# Shaping a nanobody against an E. coli metal-binding protein

A tryptophan sits in a loop of this target, an Escherichia coli metal-binding protein, beside helices bearing methionines, phenylalanines and glutamates. Our binder is a nanobody modelled against that site. Every structure and outcome here is computed, and none is measured.

Target sequence: MKTGPLNESELEWLDDILTKYNTDHAILDVAELDGLLTAVLSSPQEIEPAQWLVAVWGGADYVPRWASEKEMTRFMNLAFQHMADTAERLNEFPEQFEQLFGLREVDGSELTIVEEWCFGYMRGVALSD

Starting nanobody: QVQLVESGGGLVQAGGSLRLSCAASGRTSGILLMGWFRQAQGKEREFVATIIIAFGNPYYTNSVKGRFTISRDDATNTVYLQMNSLKPEDTAIYYCAAGAADGFFFTRDEASFRYWGQGTQVTVSS

Here is the predicted structure of the unmutated complex.
């Protein structure tokens, strides 16, 4: 697994994959994914990888029928890389912590990214009882 | 921590069928993939089939596509390999394997699978 934060093309690819398999139940973009994974990492209960992977798509009925094995494995590897990077930043380098939405600034887009991040976070909180 | 127990191996005539089972027990909650590898005498162990727990997608090596079907019973933590139209070339020790979220995911690479069963012999007579 590659370490460190996802680069811009990797983030764009994740956005593209979330759009490609989008449903009314799935996470919309990487900002929402970041919120979800932050909540998973912050949970006092251990959240199993299969649980949050299914939650990205809104439930077992909505998981993608992946067009290729490479597409599926790339999604998993990038999601886990981001999760590992977020965990490292939360635990060891709090002054260097930057949420995904703070790295992307466009007219009006910053507010929308924050809302999406919060929706992802709330989805992740719902995995905990 | 995770124990995998295979069953269903044996001797079968070419063209016949067998169903392998792999029951997982112990701390199974972190498992993301389960699958089958095989090793023929004198050869390297090779990928046969895998299923992704979260997504349900099966993947197969080319030589078994259309003949083998991997499936999972969520209620029993059991993975099955239905082997049809068996050929003498399918003779091998079949190993159940399971992978966790602790590394890079290559669904066909042994390095992605932390847990291994003891193996079950499948012999296909001509």
């Amino acid at each position: 697994m590659k370490t460190g934060p996802l680069n811009e093309s990797e983030l764009e690819w994740l956005d593209d994959i979330l759009t490609k398999y989008n449903t009314d139940h799935a996470i919309l973009d990487v900002a929402e994914l970041d919120g979800l994974l932050t909540a998973v990492l912050s949970s006092p209960q251990e959240i199993e990888p299969a649980q949050w992977l299914v939650a990205v798509w809104g439930g077992a009925d909505y998981v993608p029928r992946w067009a290729s094995e490479k597409e599926m494995t790339r999604f998993m590897n990038l999601a886990f890389q981001h999760m590992a990077d977020t965990a490292e930043r939360l635990n060891e380098f709090p002054e260097q912590f930057e949420q995904l939405f703070g790295l992307r600034e466009v007219d009006g887009s910053e507010l929308t990214i924050v809302e999406e991040w919060c929706f992802g976070y709330m989805r992740g909180v719902a995995l905990s009882d | 921590q995770v124990q995998l127990v295979e069953s269903g191996g044996g001797l079968v005539q070419a063209g016949g069928s067998l169903r392998l089972s792999c029951a997982a027990s112990g701390r199974t909650s972190g498992i993301l993939l389960m699958g089958w590898f095989r090793q023929a005498q004198g050869k390297e162990r090779e990928f046969v089939a895998t299923i992704i727990i979260a997504f349900g997608n099966p993947y197969y090596t080319n030589s078994v596509k259309g003949r083998f079907t991997i499936s999972r019973d969520d209620a029993t933590n059991t993975v099955y390999l239905q082997m049809n139209s068996l050929k003498p070339e399918d003779t091998a020790i079949y190993y159940c394997a399971a992978g966790a979220a602790d590394g890079f995911f290559f669904t066909r690479d042994e390095a992605s699978f932390r847990y291994w069963g003891q193996g079950t012999q499948v012999t296909v007579s001509s």

Numbering runs sequentially along each chain, without an antibody scheme. Swaps are always in the binder, and each mutant is built from and compared with the incumbent, the best design so far.

## 1. Ala101Pro

Is Ala101Pro, in CDR3, a favourable change?

Result: It is predicted to be neutral, and the incumbent stays. Alanine touches the target's Pro49 and Phe80, while proline touches only Phe80. Proline stiffens a backbone, but any benefit may be offset by the lost contact.

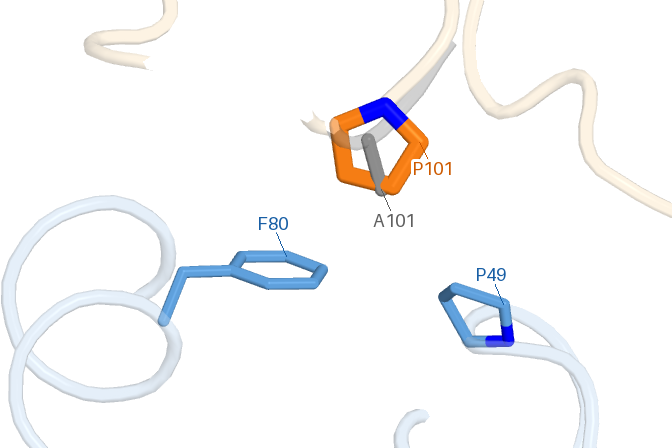
Ala101Pro beside target Pro49 and Phe80, with the old side chain gray, the new one orange and target residues blue. Throughout, dashed lines are the polar contacts of just the one model drawn; the text counts only contacts that most of the models share.

## 2. Phe105Tyr

How does predicted affinity respond to Phe105Tyr in CDR3?

Result: It falls, so phenylalanine stays. Phe105 lies against the target's Met76, Asn77 and Phe80, and its backbone hydrogen-bonds to Asn77. Tyrosine keeps only a contact with Asn77, without the bond. Its hydroxyl may suit this greasy patch poorly and shift the loop.

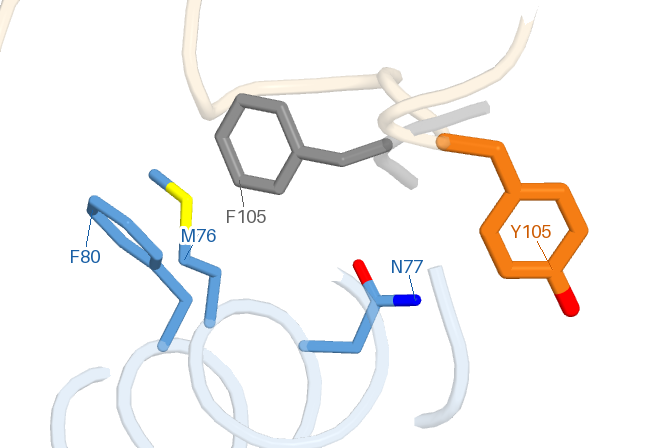
Phe105Tyr with target Met76, Asn77 and Phe80.

## 3. Arg108Lys

Does Arg108Lys, in CDR3, damage the interface?

Result: Yes, predicted binding suffers, and the swap is dropped. Arginine rests against the target's Glu69 and forms a salt bridge with it. The lysine mutant cannot be placed reliably on the target. Since both residues are positive, arginine's reach and flat, hydrogen-bonding tip may matter beyond charge.

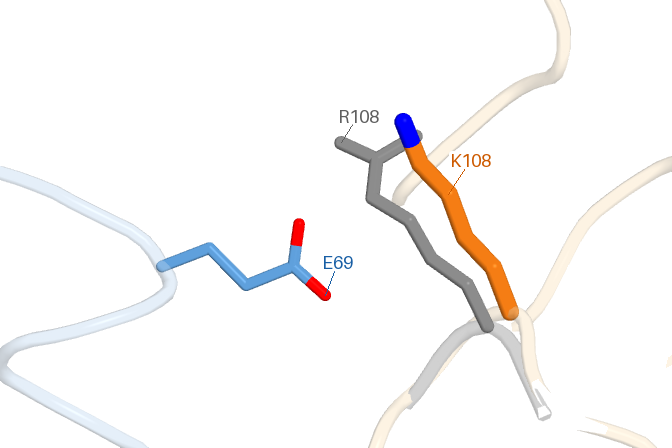
Arg108Lys with target Glu69.

## 4. Arg108Asn

Does binding survive Arg108Asn intact?

Result: No, it is predicted to weaken, so arginine remains. Short, uncharged asparagine only grazes the target's Glu69, and the binder's Phe104 loses contact with target Met1. A new salt bridge from binder Arg27 to target Glu46 apparently cannot replace the one lost.

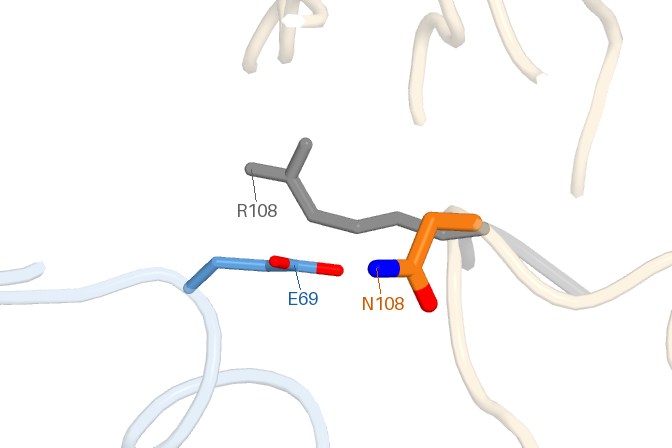
Arg108Asn with target Glu69.

## 5. Leu32Ile

Does Leu32Ile, in CDR1, leave predicted affinity unchanged?

Result: No, predicted affinity increases, and this mutant becomes the incumbent. Isoleucine keeps leucine's contacts with the target's Pro49 and Phe80 but gives up Ala50, while the binder's Ile52 gains target Met76. Branching closer to the backbone may let the neighbouring hydrophobic side chains settle together better.

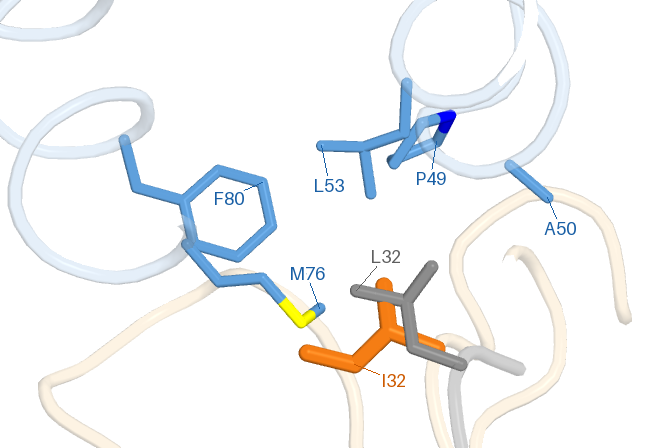
Leu32Ile among target Pro49, Ala50, Leu53, Met76 and Phe80.

## 6. Phe55Val

Would you call Phe55Val, in CDR2, favourable?

Result: No, it is predicted to be strongly unfavourable and is discarded. Phenylalanine fills a hydrophobic pocket lined by the target's Leu53, Val63, Trp66, Met72, Phe75 and Met76. With valine, no dependable complex emerges. Valine is nonpolar too, but probably too small to fill the space.

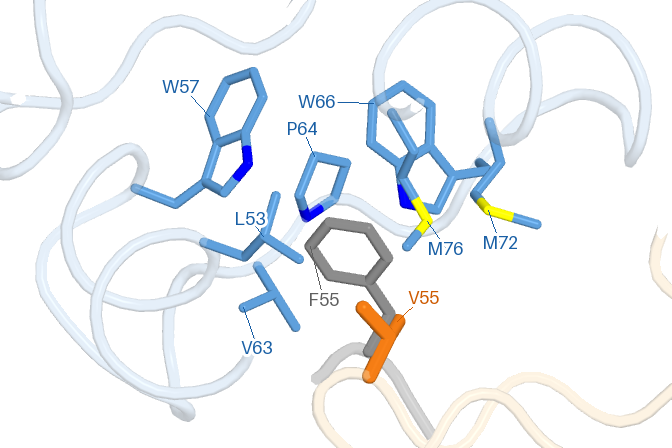
Phe55Val overlaid on the incumbent's pose, near target Leu53, Val63, Trp66, Met72 and Met76.

## 7. Tyr59Lys

What happens to predicted affinity with Tyr59Lys in CDR2?

Result: It falls sharply, and tyrosine stays. Tyr59 spans the target's Glu69 and Met72, whereas the lysine mutant's position on the target is uncertain. Lysine could complement the glutamate, but a thin, flexible chain is probably a poor substitute for a ring against methionine.

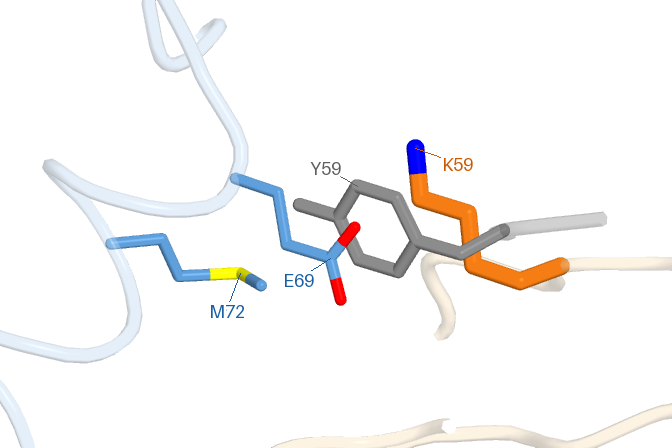
Tyr59Lys with target Glu69 and Met72.

## 8. Ile32Met

Does Ile32Met harm the interface?

Result: Yes, predicted binding suffers, so isoleucine remains. Methionine keeps the target's Pro49 but trades Phe80 for Ala50, and the binder's Phe104 loses target Asn77. This position seems to prefer a compact, branched shape to a long, flexible one.

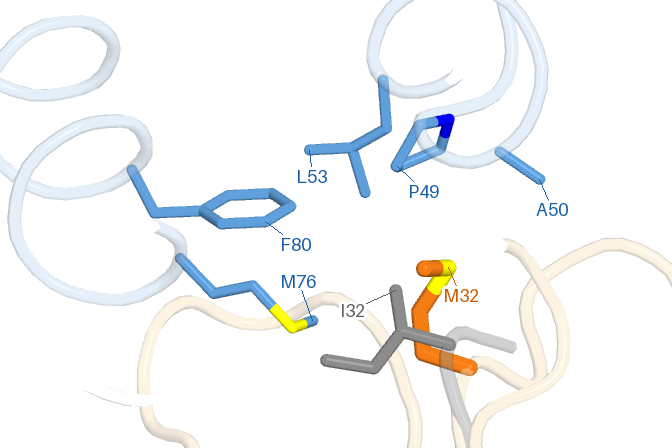
Ile32Met among target Pro49, Ala50, Leu53, Met76 and Phe80.

## 9. Ala101Pro

Does binding survive Ala101Pro, now alongside Ile32?

Result: Yes, and it is predicted to improve, giving a new incumbent. This time proline keeps both of alanine's partners, the target's Pro49 and Phe80. The binder's Ile32 touches the same pair and may leave proline a better seat. A swap's value can depend on its neighbours.

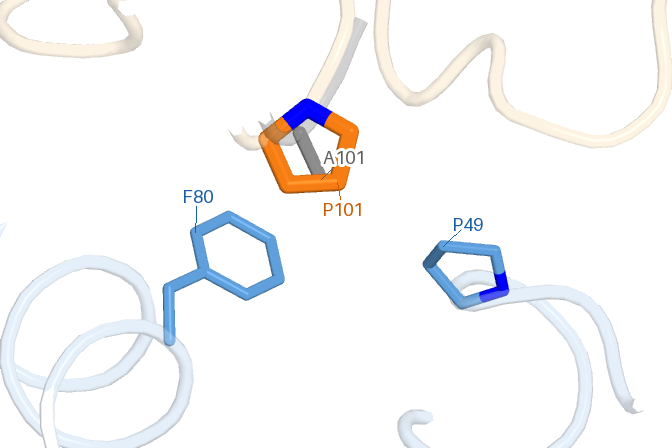
Ala101Pro with target Pro49 and Phe80.

## 10. Phe55His/Phe105Arg

Does Phe55His/Phe105Arg leave predicted affinity intact?

Result: No, predicted affinity drops steeply, and neither swap is kept. In the incumbent, Phe55 fills the pocket and Phe105 contributes only its backbone bond to target Asn77. The mutant has no trustworthy placement. Polar histidine in a greasy pocket is a plausible cause, but arginine's share cannot be separated.

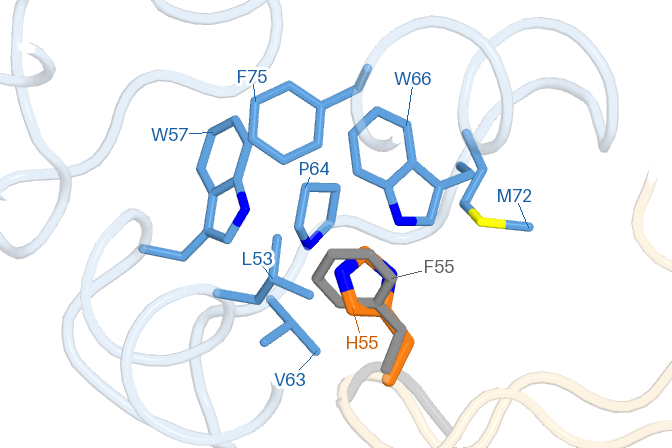
Phe55His overlaid on the incumbent's pose, near target Leu53, Val63, Trp66, Met72 and Phe75.

## 11. Pro58Thr/Gly103Ile

Is Pro58Thr/Gly103Ile, in CDR2 and CDR3 respectively, a favourable change?

Result: Yes, it is predicted to be favourable, and both swaps enter the incumbent. Neither position touches the target consistently, before or after, so their contacts do not explain the gain. Replacing proline frees a backbone and replacing glycine restricts one, so loop shape may be involved. Neither swap can be credited alone.

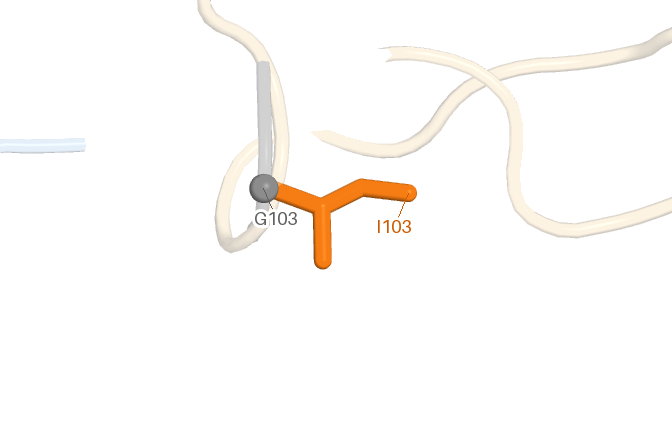
Gly103Ile, with no target residue near enough to be drawn.

## 12. Phe55Arg

How does Phe55Arg change predicted affinity?

Result: It falls sharply, and phenylalanine stays. The ring's contacts in the pocket by target Trp66 give way to a complex that cannot be modelled with confidence. Arginine has bulk, but burying its charge among nonpolar residues is likely costly. Together with valine, it suggests that the pocket needs both size and hydrophobicity.

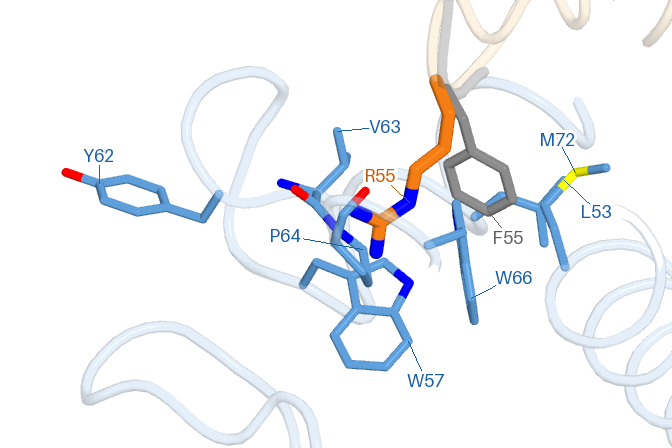
Phe55Arg overlaid on the incumbent's pose, near target Leu53, Trp57, Val63, Trp66 and Met72.

## 13. Pro101Asp/Thr107Tyr

Does Pro101Asp/Thr107Tyr, both in CDR3, damage the interface?

Result: Yes, predicted binding suffers badly, and the pair is dropped. Aspartate still touches the target's Pro49 and Phe80, and tyrosine keeps threonine's hydrogen bond to target Glu69 while also leaning on it. However, binder Arg108 loses its salt bridge to Glu69, though binder Arg27 gains one to target Glu46. Charge against a nonpolar patch, crowding around Glu69, or both may be responsible.

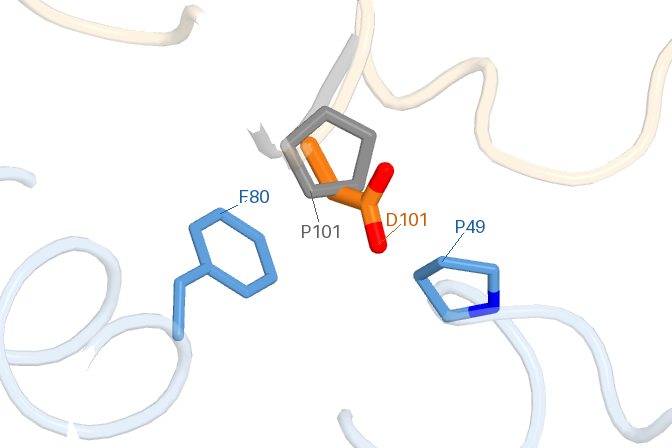
Pro101Asp with target Pro49 and Phe80.

## 14. Ala54Ser/Phe106Ser

Does binding survive Ala54Ser/Phe106Ser, in CDR2 and CDR3?

Result: Yes, it is predicted to stay about the same, and the incumbent is retained. Ser54, nearly as small as alanine, still touches the target's Ala50 and Leu53. Ser106 gives up phenylalanine's contact with target Glu69 and merely brushes Thr73. Binder Arg108 gains packing against Glu69, which may compensate.

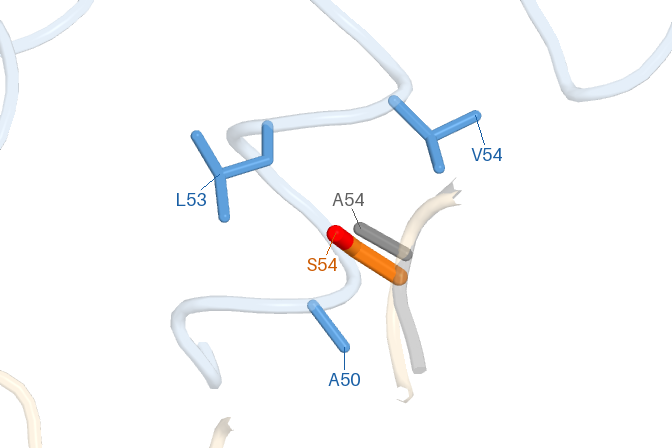
Ala54Ser with target Ala50, Leu53 and Val54.

## 15. Ile32Leu/Tyr59Leu

Does Ile32Leu/Tyr59Leu preserve predicted affinity?

Result: No, predicted affinity drops steeply, so both swaps are discarded. Leu32 keeps the target's Pro49, Met76 and Phe80, which Ile32 now touches, and adds Leu53. Leu59 keeps target Glu69 but loses Met72, and binder Ser29 loses a hydrogen bond to target Glu46. Earlier mutants favour both isoleucine and tyrosine, so either swap may contribute.

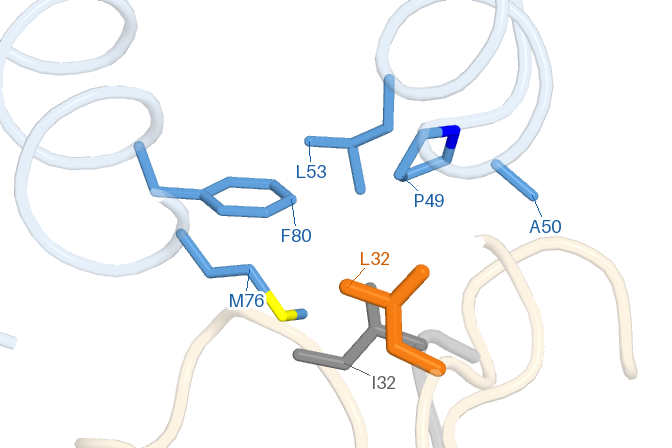
Ile32Leu among target Pro49, Ala50, Leu53, Met76 and Phe80.

## 16. Ile52Ser

Is Ile52Ser, in CDR2, favourable?

Result: No, it is predicted to be strongly unfavourable, and isoleucine stays. Ile52 lies against the target's Met72 and Met76, while serine reaches only Met72. Binder Ser29 loses its bond to target Glu46, although binder Thr107 gains contact with target Thr73. Small, polar serine probably leaves a gap over the methionines.

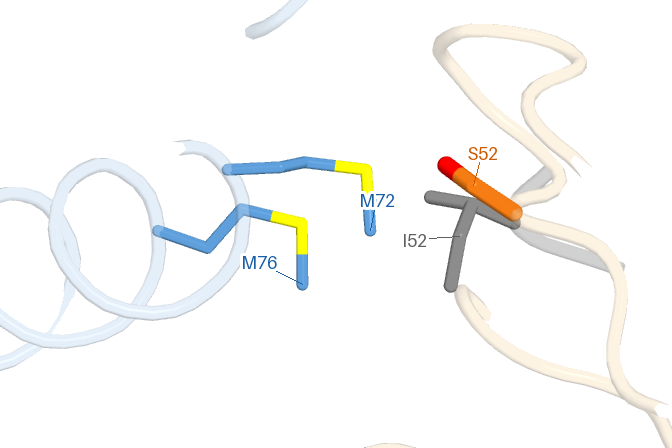
Ile52Ser with target Met72 and Met76.

## 17. Tyr59Lys

What does Tyr59Lys do to predicted affinity in the present incumbent?

Result: It falls sharply again, and tyrosine remains. Lysine now forms a salt bridge with the target's Glu69 but loses Met72. Binder Phe104 also loses its contact with target Asn77, and binder Phe105 its backbone bond there. The new charge pair apparently cannot replace a ring covering the methionine.

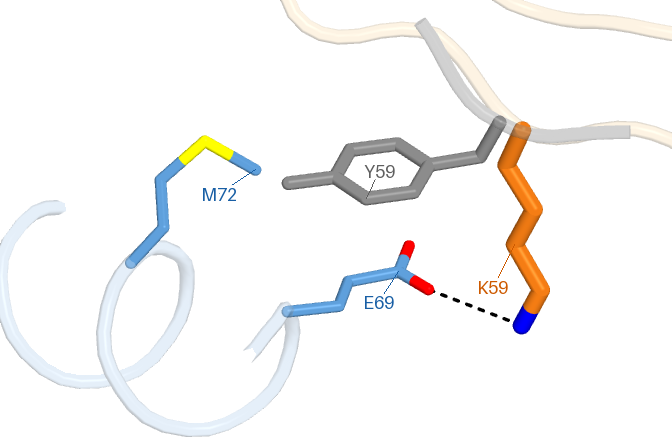
Tyr59Lys beside target Glu69 and Met72.

## What this target wants

The best design carries Leu32Ile/Pro58Thr/Ala101Pro/Gly103Ile. It is predicted to bind far better than the start, with a confidently modelled interface.

Final nanobody: QVQLVESGGGLVQAGGSLRLSCAASGRTSGIILMGWFRQAQGKEREFVATIIIAFGNTYYTNSVKGRFTISRDDATNTVYLQMNSLKPEDTAIYYCAAGAPDIFFFTRDEASFRYWGQGTQVTVSS

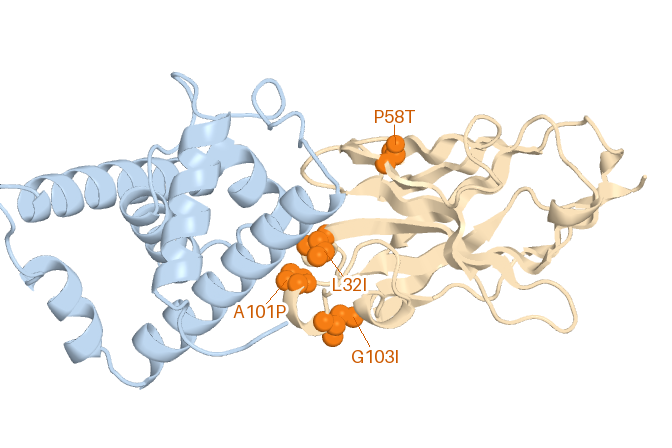
The final complex, with the target pale blue, the binder pale orange and side chains that differ from the start as orange spheres.

The predictions favour a hydrophobic centre built from well-fitting shapes. Binder position 55 needs a large nonpolar side chain, here phenylalanine, in the pocket by target Trp66. Isoleucine at 52 covers target Met72 and Met76, and tyrosine at 59 spans Met72 and Glu69. Against target Pro49 and Phe80, isoleucine is preferred at 32, with proline at 101 once that isoleucine is present.

In the final model, binder Phe104 lies across target Thr73, Met76, Asn77 and Phe80, and its backbone bonds to that of Met1. Binder Phe105, favoured over tyrosine, bonds through its backbone to Asn77. Polar contacts edge this centre: binder Arg108 and Thr107 hold target Glu69, and binder Ser29 bonds to target Glu46. Thr58 and Ile103 are favoured as a pair without steady target contact, while positions 54 and 106 tolerate serine together.

The predictions argue against shrinking the side chains at 52 and 55, putting charge in the pocket, or replacing Arg108, even with lysine. They also discourage giving up the ring at 59 for a salt bridge.